# Substitutions in a minibinder against a Thermus thermophilus HicA toxin

The target is a type II toxin-antitoxin system HicA family toxin from Thermus thermophilus.

Target sequence: MPLRRRGASRHSPALRPRGGPYPVRLPCDLTGEELVQRLARLGYRVERQTGSHVRMTWEGPSGPHAITIPLHRPLKVGTLAGILKAVAEARGIDRKELQQLLDL

Starting binder sequence: DEYERMIAEVEREARERGFSEEQVRELAELLRKQARVSDGAFRFLYAYVLLMARKGAPPEEVVEKARQMAQ

Backbone model:
Amino acid sequence: MPLRRRGASRHSPALRPRGGPYPVRLPCDLTGEELVQRLARLGYRVERQTGSHVRMTWEGPSGPHAITIPLHRPLKVGTLAGILKAVAEARGIDRKELQQLLDL
Amino acid sequence: DEYERMIAEVEREARERGFSEEQVRELAELLRKQARVSDGAFRFLYAYVLLMARKGAPPEEVVEKARQMAQ
Repeated sequence: MPLRRRGASRHSPALRPRGGPYPVRLPCDLTGEELVQRLARLGYRVERQTGSHVRMTWEGPSGPHAITIPLHRPLKVGTLAGILKAVAEARGIDRKELQQLLDL
Repeated sequence: DEYERMIAEVEREARERGFSEEQVRELAELLRKQARVSDGAFRFLYAYVLLMARKGAPPEEVVEKARQMAQ
């Protein structure tokens, strides 16, 4: 997907390795900064930045939830998957729903 | 105030997307409930409902998920 879609390849779906029909492919070109901005639109707030990491918080009924986003360019797919899993669990939605909310 | 403008935006979008008046009223009620929890809770539900309505998700599914998110 370029920033919204990766314009460097007109065959983005065809360029992705076949992992199988069930796993939703995650972008391999999303930066940490882009993820921070997308999470901010969902109500996460930047609490502080420490070097190459940003701590974000979301206020919930049981208190704040915090996550840390590495500012890598790009995020490793495994790191992104872990962040999405943590956010989806904390928010009580499916990972696929979270990906739609984040335009991933 | 800002929250009420955002709720009105959700109400307008939901009506345009064919949500019933009962569904629109429930979404507004859930948003007001989340505003009493926290700003983040409100904004997450606002972003969810607005985006899913704009993408044409079935109204019943959007409302059910909004209930789950607002518990």

All structures and binding outcomes described here come from computation, and none has been measured.

## Phe44→Val

The complex between the target and the Phe44→Val variant is predicted to be far weaker than that of the starting design, which serves as the template (the best design so far). In the template, Phe44 on binder helix 3 lies against the target's Leu42, Trp58, Arg91, Ile93 and Leu101. With valine, the binder has no reliable placement on the target. The short, branched side chain probably cannot reproduce the ring's fit against this largely hydrophobic patch.

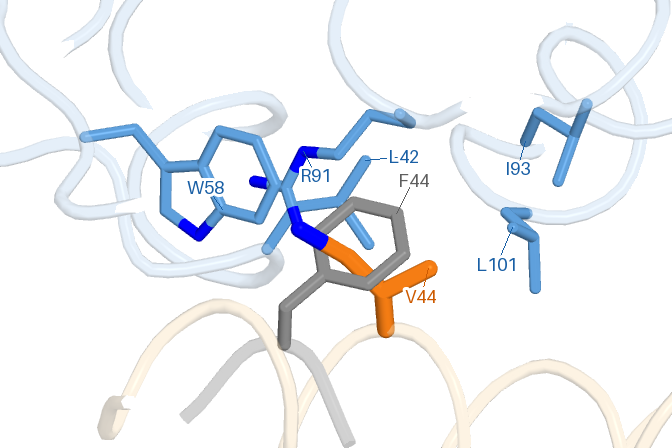
Binder Phe44→Val, with the old side chain in gray, the new one in orange, and target Leu42, Trp58, Arg91, Ile93 and Leu101 in blue. Dashes in these pictures mark polar contacts in a single prediction; only those that persist from model to model count as bonds in the text.

## Phe44→Arg

Phe44→Arg, compared with the template, is predicted to reduce affinity for the target sharply. The phenyl ring's packing is given up, and no dependable binding mode takes its place. Arginine has length to spare, but it is flexible and brings a positive charge to a mostly nonpolar site beside target Arg91. Both its shape and its charge may count against it.

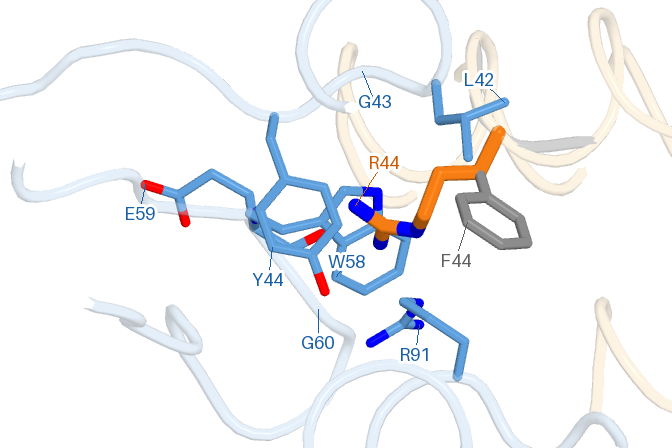
Binder Phe44→Arg, with the variant laid onto the earlier design's pose, among target residues including Leu42, Trp58 and Arg91.

## Gly40→Thr

The binder with Gly40→Thr is expected to underperform the template by a wide margin. Gly40, near the start of binder helix 3, makes a backbone hydrogen bond to Trp58 on a target strand, whereas the threonine variant cannot be placed with confidence. Having no side chain likely lets glycine bring the helix close to the strand, an approach that added bulk would disturb.

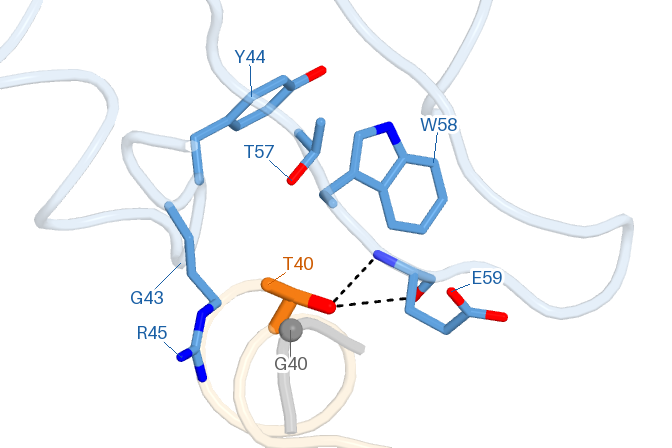
Binder Gly40→Thr, with target residues including Gly43, Tyr44 and Trp58.

## Lys65→Gly

As modelled, the Lys65→Gly variant holds the target far less tightly than the template does. Lys65, on binder helix 4, forms a salt bridge with target Glu97, and without it the bound arrangement becomes uncertain. Glycine removes the charge and also tends to destabilize helices, so either effect could be responsible.

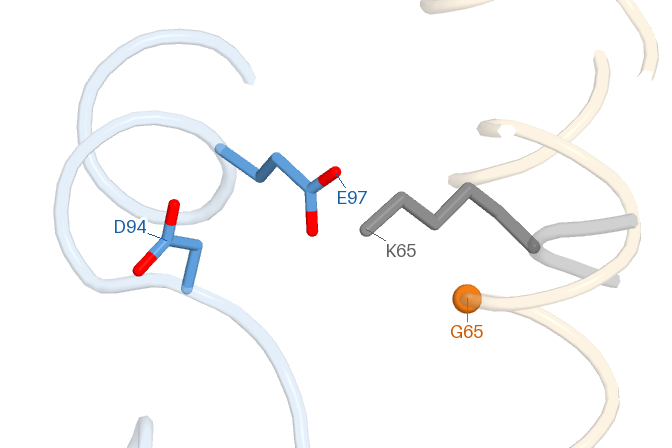
Binder Lys65→Gly, with target Asp94 and Glu97.

## Met52→Lys

Met52→Lys is predicted to enhance affinity relative to the template. Met52, on binder helix 3, rests against target Leu101, while the lysine forms a salt bridge with target Glu97. This position seems to lie where the hydrophobic patch meets charged surface, so that an ion pair is worth more than the methionine's nonpolar contact. The variant becomes the template, and Lys52 is carried forward.

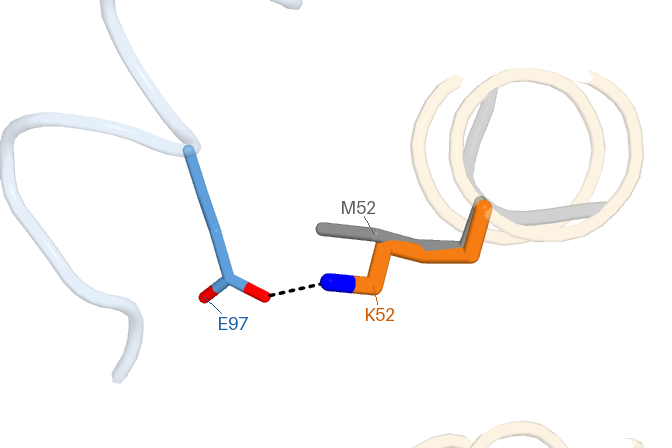
Binder Met52→Lys beside target Glu97, with the old binder laid onto the new pose.

## Phe44→Tyr

The binder with Phe44→Tyr falls far short of the new template in predicted binding. Tyrosine keeps the ring that sits among target Leu42, Trp58, Arg91, Ile93 and Leu101 and adds only a hydroxyl, yet no convincing complex emerges. The site may lack room for that group, or a hydrogen-bonding partner to offset the cost of burying it.

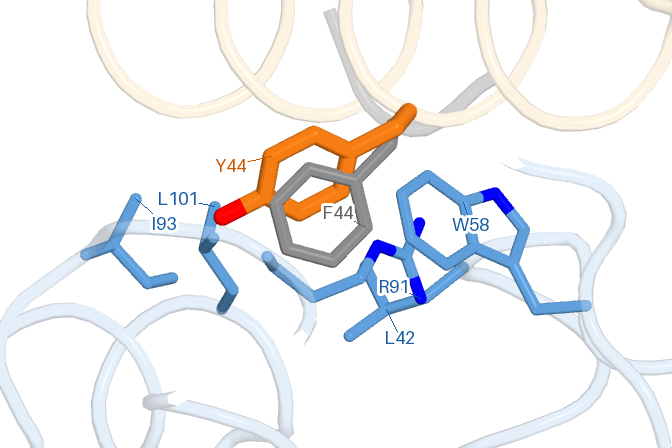
Binder Phe44→Tyr, with target Leu42, Trp58, Arg91, Ile93 and Leu101.

## Phe44→Trp

The computed complex between the target and the Phe44→Trp variant is much weaker than the template's. Tryptophan retains contact with target Leu42, Arg91 and Ile93 but loses Trp58 and Leu101. Binder Val37, Ser38 and Ala41 also lose their packing against target Gly60, Glu59 and Trp58, respectively. The larger ring appears to shift the binder away from the target strand, so being aromatic and hydrophobic is not sufficient here.

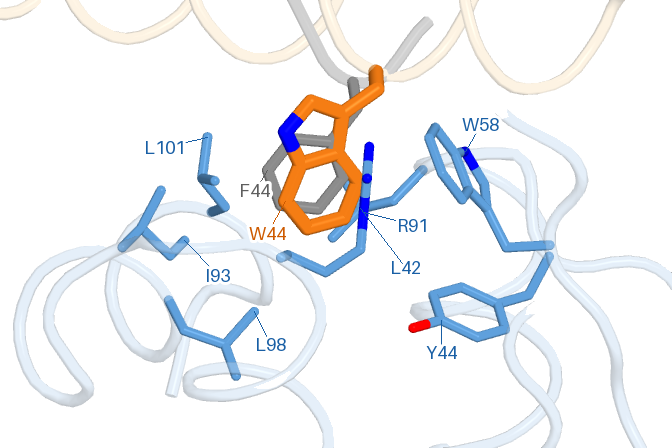
Binder Phe44→Trp, with target residues including Leu42, Trp58, Arg91, Ile93 and Leu101.

## Leu51→Ala

Leu51→Ala, set against the template, is predicted to lower affinity greatly. Leu51, further along binder helix 3, leans on Gln100 and Leu101 of a target helix, and the alanine variant has no well-defined position on the target. Since alanine suits helices well, the likelier cause is the loss of leucine's reach and nonpolar surface.

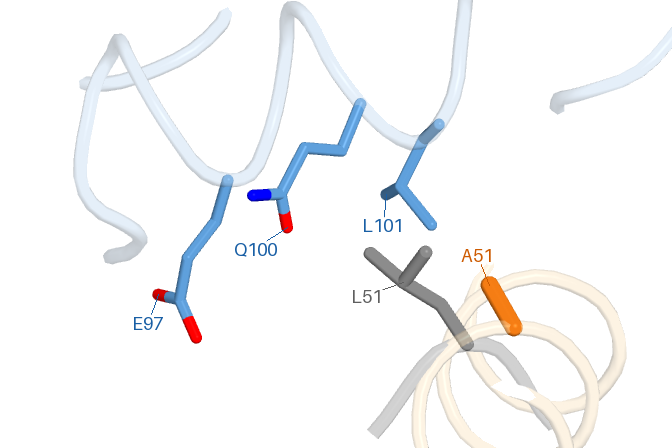
Binder Leu51→Ala, with target Glu97, Gln100 and Leu101.

## Gln34→Met

The binder with Gln34→Met is predicted to outbind the template by a large margin. Gln34, on binder helix 2, makes no lasting contact with the target, but methionine settles against Pro61 in a target loop. A proline ring offers a nonpolar surface, which plausibly suits a flexible thioether better than a polar amide of similar length. Met34 joins Lys52 in the template.

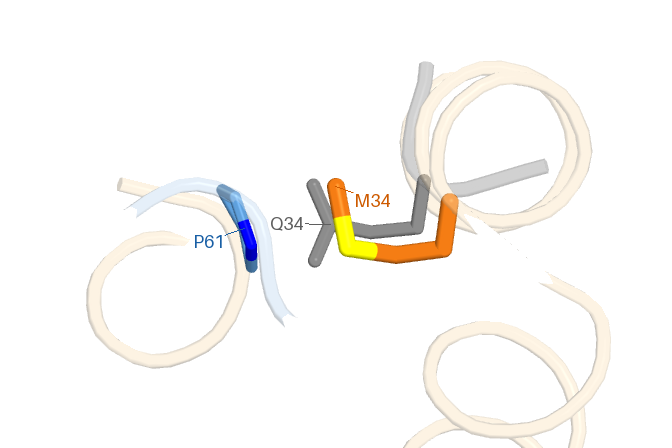
Binder Gln34→Met, with target Pro61.

## Ala41→Ile

The Ala41→Ile variant forms a far looser modelled complex than the updated template. Ala41, on binder helix 3, touches target Trp58, and isoleucine does too. However, binder Met34 comes away from target Pro61, and binder Val37 from both Gly60 and Pro61. The extra bulk seems to act as a wedge, holding helix 2 off the target loop.

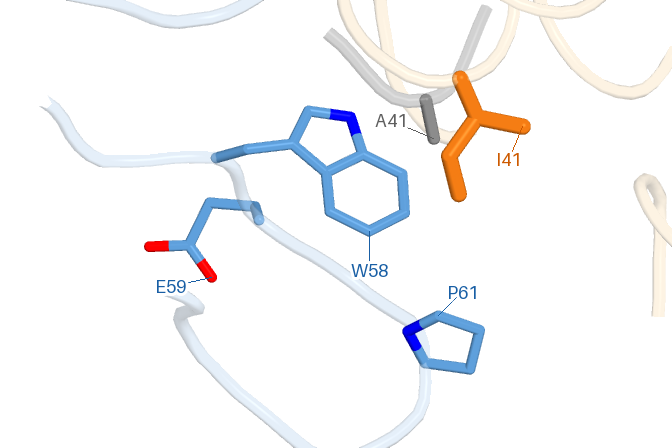
Binder Ala41→Ile, with target Trp58, Glu59 and Pro61.

## Leu50→Tyr

Leu50→Tyr is predicted to preserve roughly the template's affinity. Although this position is on binder helix 3, next to Leu51, neither leucine nor tyrosine engages the target consistently. Adjacent residues in a helix point about 100 degrees apart, which may explain why one matters to binding and its neighbor hardly does. The template keeps Leu50.

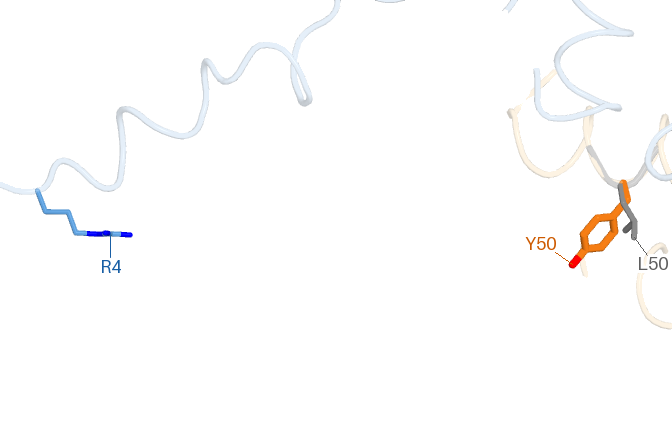
Binder Leu50→Tyr, with target Arg4.

## Ala41→Tyr

The binder with Ala41→Tyr is computed to bind far more weakly than the template. Where alanine meets only target Trp58, tyrosine spreads across Trp58, Glu59, Gly60 and Pro61. Meanwhile, binder Met34 loses target Pro61 and binder Val37 loses target Gly60. The ring apparently competes with helix 2 for the same loop, and its own new contacts fail to repay those it displaces.

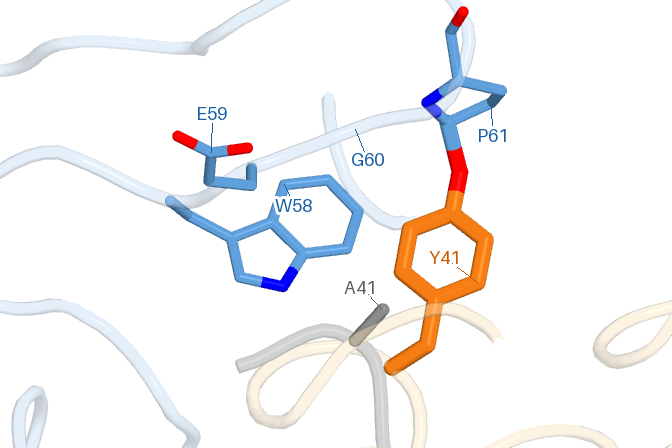
Binder Ala41→Tyr, with target Trp58, Glu59, Gly60 and Pro61.

## Phe44→Ile

The target is expected to bind the Phe44→Ile variant much less tightly than it binds the template. Isoleucine reaches target Leu42 and Arg91 but misses Trp58, Ile93 and Leu101. Binder Ala41 also parts from target Trp58, and binder Tyr48 loses a hydrogen bond to target Glu97. A new contact between binder Met69 and target Ile93 does not make up the difference. Together with the valine, arginine, tyrosine and tryptophan steps, this suggests that the site selects for the size, flatness and nonpolar character of a phenyl ring.

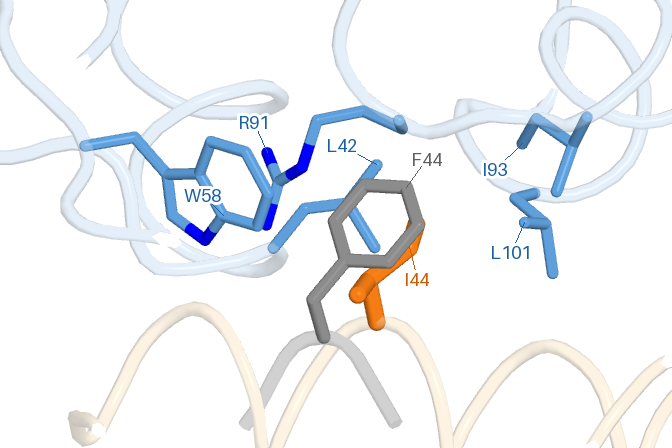
Binder Phe44→Ile, with target Leu42, Trp58, Arg91, Ile93 and Leu101.

## Arg54→Lys

Arg54→Lys leaves predicted affinity about level with the template's. Neither side chain at this position on binder helix 3 has a persistent partner on the target. The substitution also conserves the positive charge, so there is probably little to gain or lose. Arg54 stays in the template.

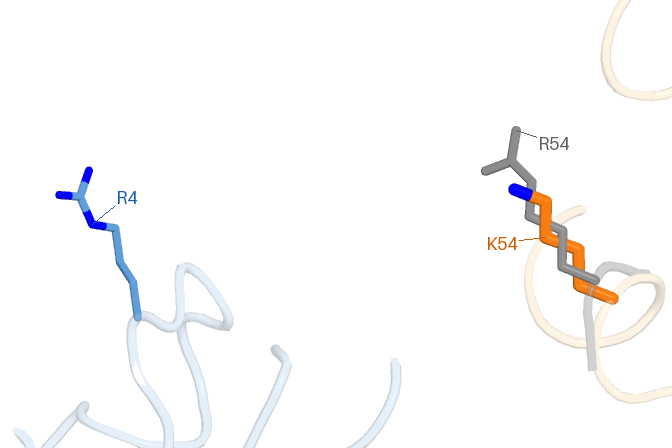
Binder Arg54→Lys, with target Arg4.

## Ala41→Leu

The binder with Ala41→Leu is predicted to underperform the template severely. Leucine keeps alanine's contact with target Trp58 and adds Gly60 and Pro61, but binder Met34 and Val37 both lose their hold on that loop. Isoleucine, tyrosine and leucine differ in shape yet all disrupt the contacts of helix 2, which points to size as the shared problem.

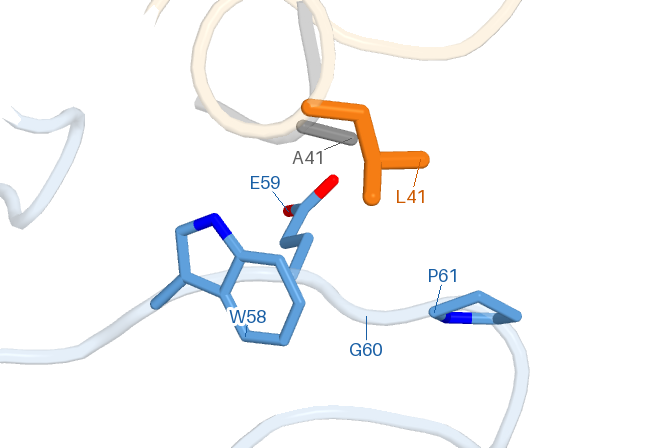
Binder Ala41→Leu, with target Trp58, Glu59, Gly60 and Pro61.

## Val37→Glu

The modelled complex with the Val37→Glu variant is less tight than the template's. Val37, on binder helix 2, nestles against target Gly60 and Pro61, whereas glutamate only grazes Pro61. Neither of those target residues offers a positive charge, so the substitution likely gives up nonpolar packing for little in return.

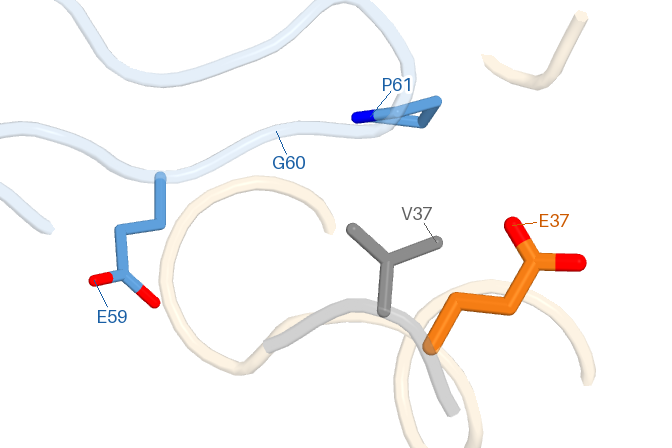
Binder Val37→Glu, with target Glu59, Gly60 and Pro61.

## Gly40→Tyr

Gly40→Tyr, compared with the template, is predicted to cause a large drop in affinity. Tyrosine lies against target Gly43, Tyr44, Trp58 and Arg91 and hydrogen-bonds to Arg91, while binder Arg43 gains contact with target Leu42. However, the backbone hydrogen bond to target Trp58 disappears, binder Ala41 and Phe44 both leave Trp58, and binder Val37 leaves target Pro61. As with threonine, a side chain here seems to prevent the close approach on which the surrounding contacts depend.

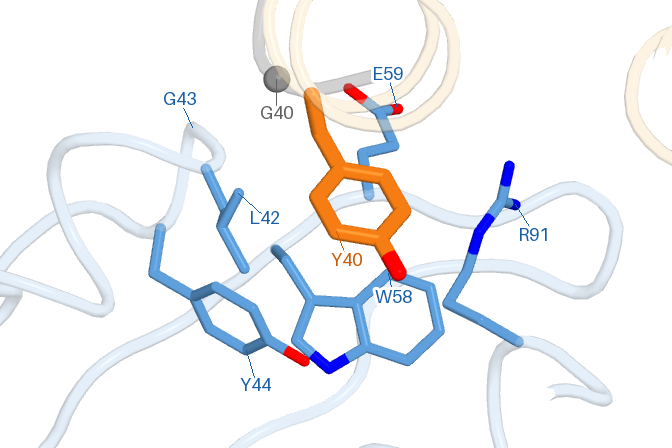
Binder Gly40→Tyr, with target residues including Gly43, Tyr44, Trp58 and Arg91.

## Gln34→Met/Met52→Lys

The best design overall carries Gln34→Met/Met52→Lys. It is predicted to bind far better than the starting design, and its interface is modelled with confidence.

Final binder sequence: DEYERMIAEVEREARERGFSEEQVRELAELLRKMARVSDGAFRFLYAYVLLKARKGAPPEEVVEKARQMAQ

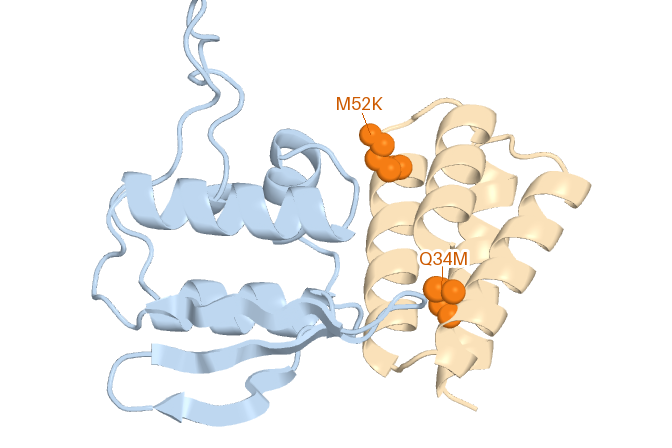
The whole complex, with the target in pale blue, the binder in pale orange and the Gln34→Met/Met52→Lys side chains as orange spheres.

## What the target wants from a binder

The predictions favor an interface centered on binder helix 3, with phenylalanine at position 44 against target Leu42, Trp58, Arg91, Ile93 and Leu101. Beside target Trp58 they favor very small residues: binder Gly40 for its backbone hydrogen bond and Ala41 for close packing. The target's Gly60–Pro61 loop is best met by nonpolar side chains, here binder Met34 and Val37, while binder Ser38 hydrogen-bonds to the backbone of target Glu59.

Against the target helix bearing Glu97, Gln100 and Leu101, the predictions favor leucine at binder position 51 for packing and lysine at 52 for a salt bridge with Glu97. Binder Tyr48, which is not varied, touches target Ile93 and hydrogen-bonds to Glu97. Lysine is strongly preferred to glycine at binder position 65, although in the final complex its partner is the backbone of target Gly92.

The changes to avoid, going by these predictions, are replacing binder Phe44 even with another aromatic residue, adding bulk at 40 or 41, trimming Leu51 or Lys65, and placing an acidic residue at 37. The substitutions tried at 50 and 54 make little difference. A new contact is a poor trade when it displaces the existing packing around target Trp58 and Pro61.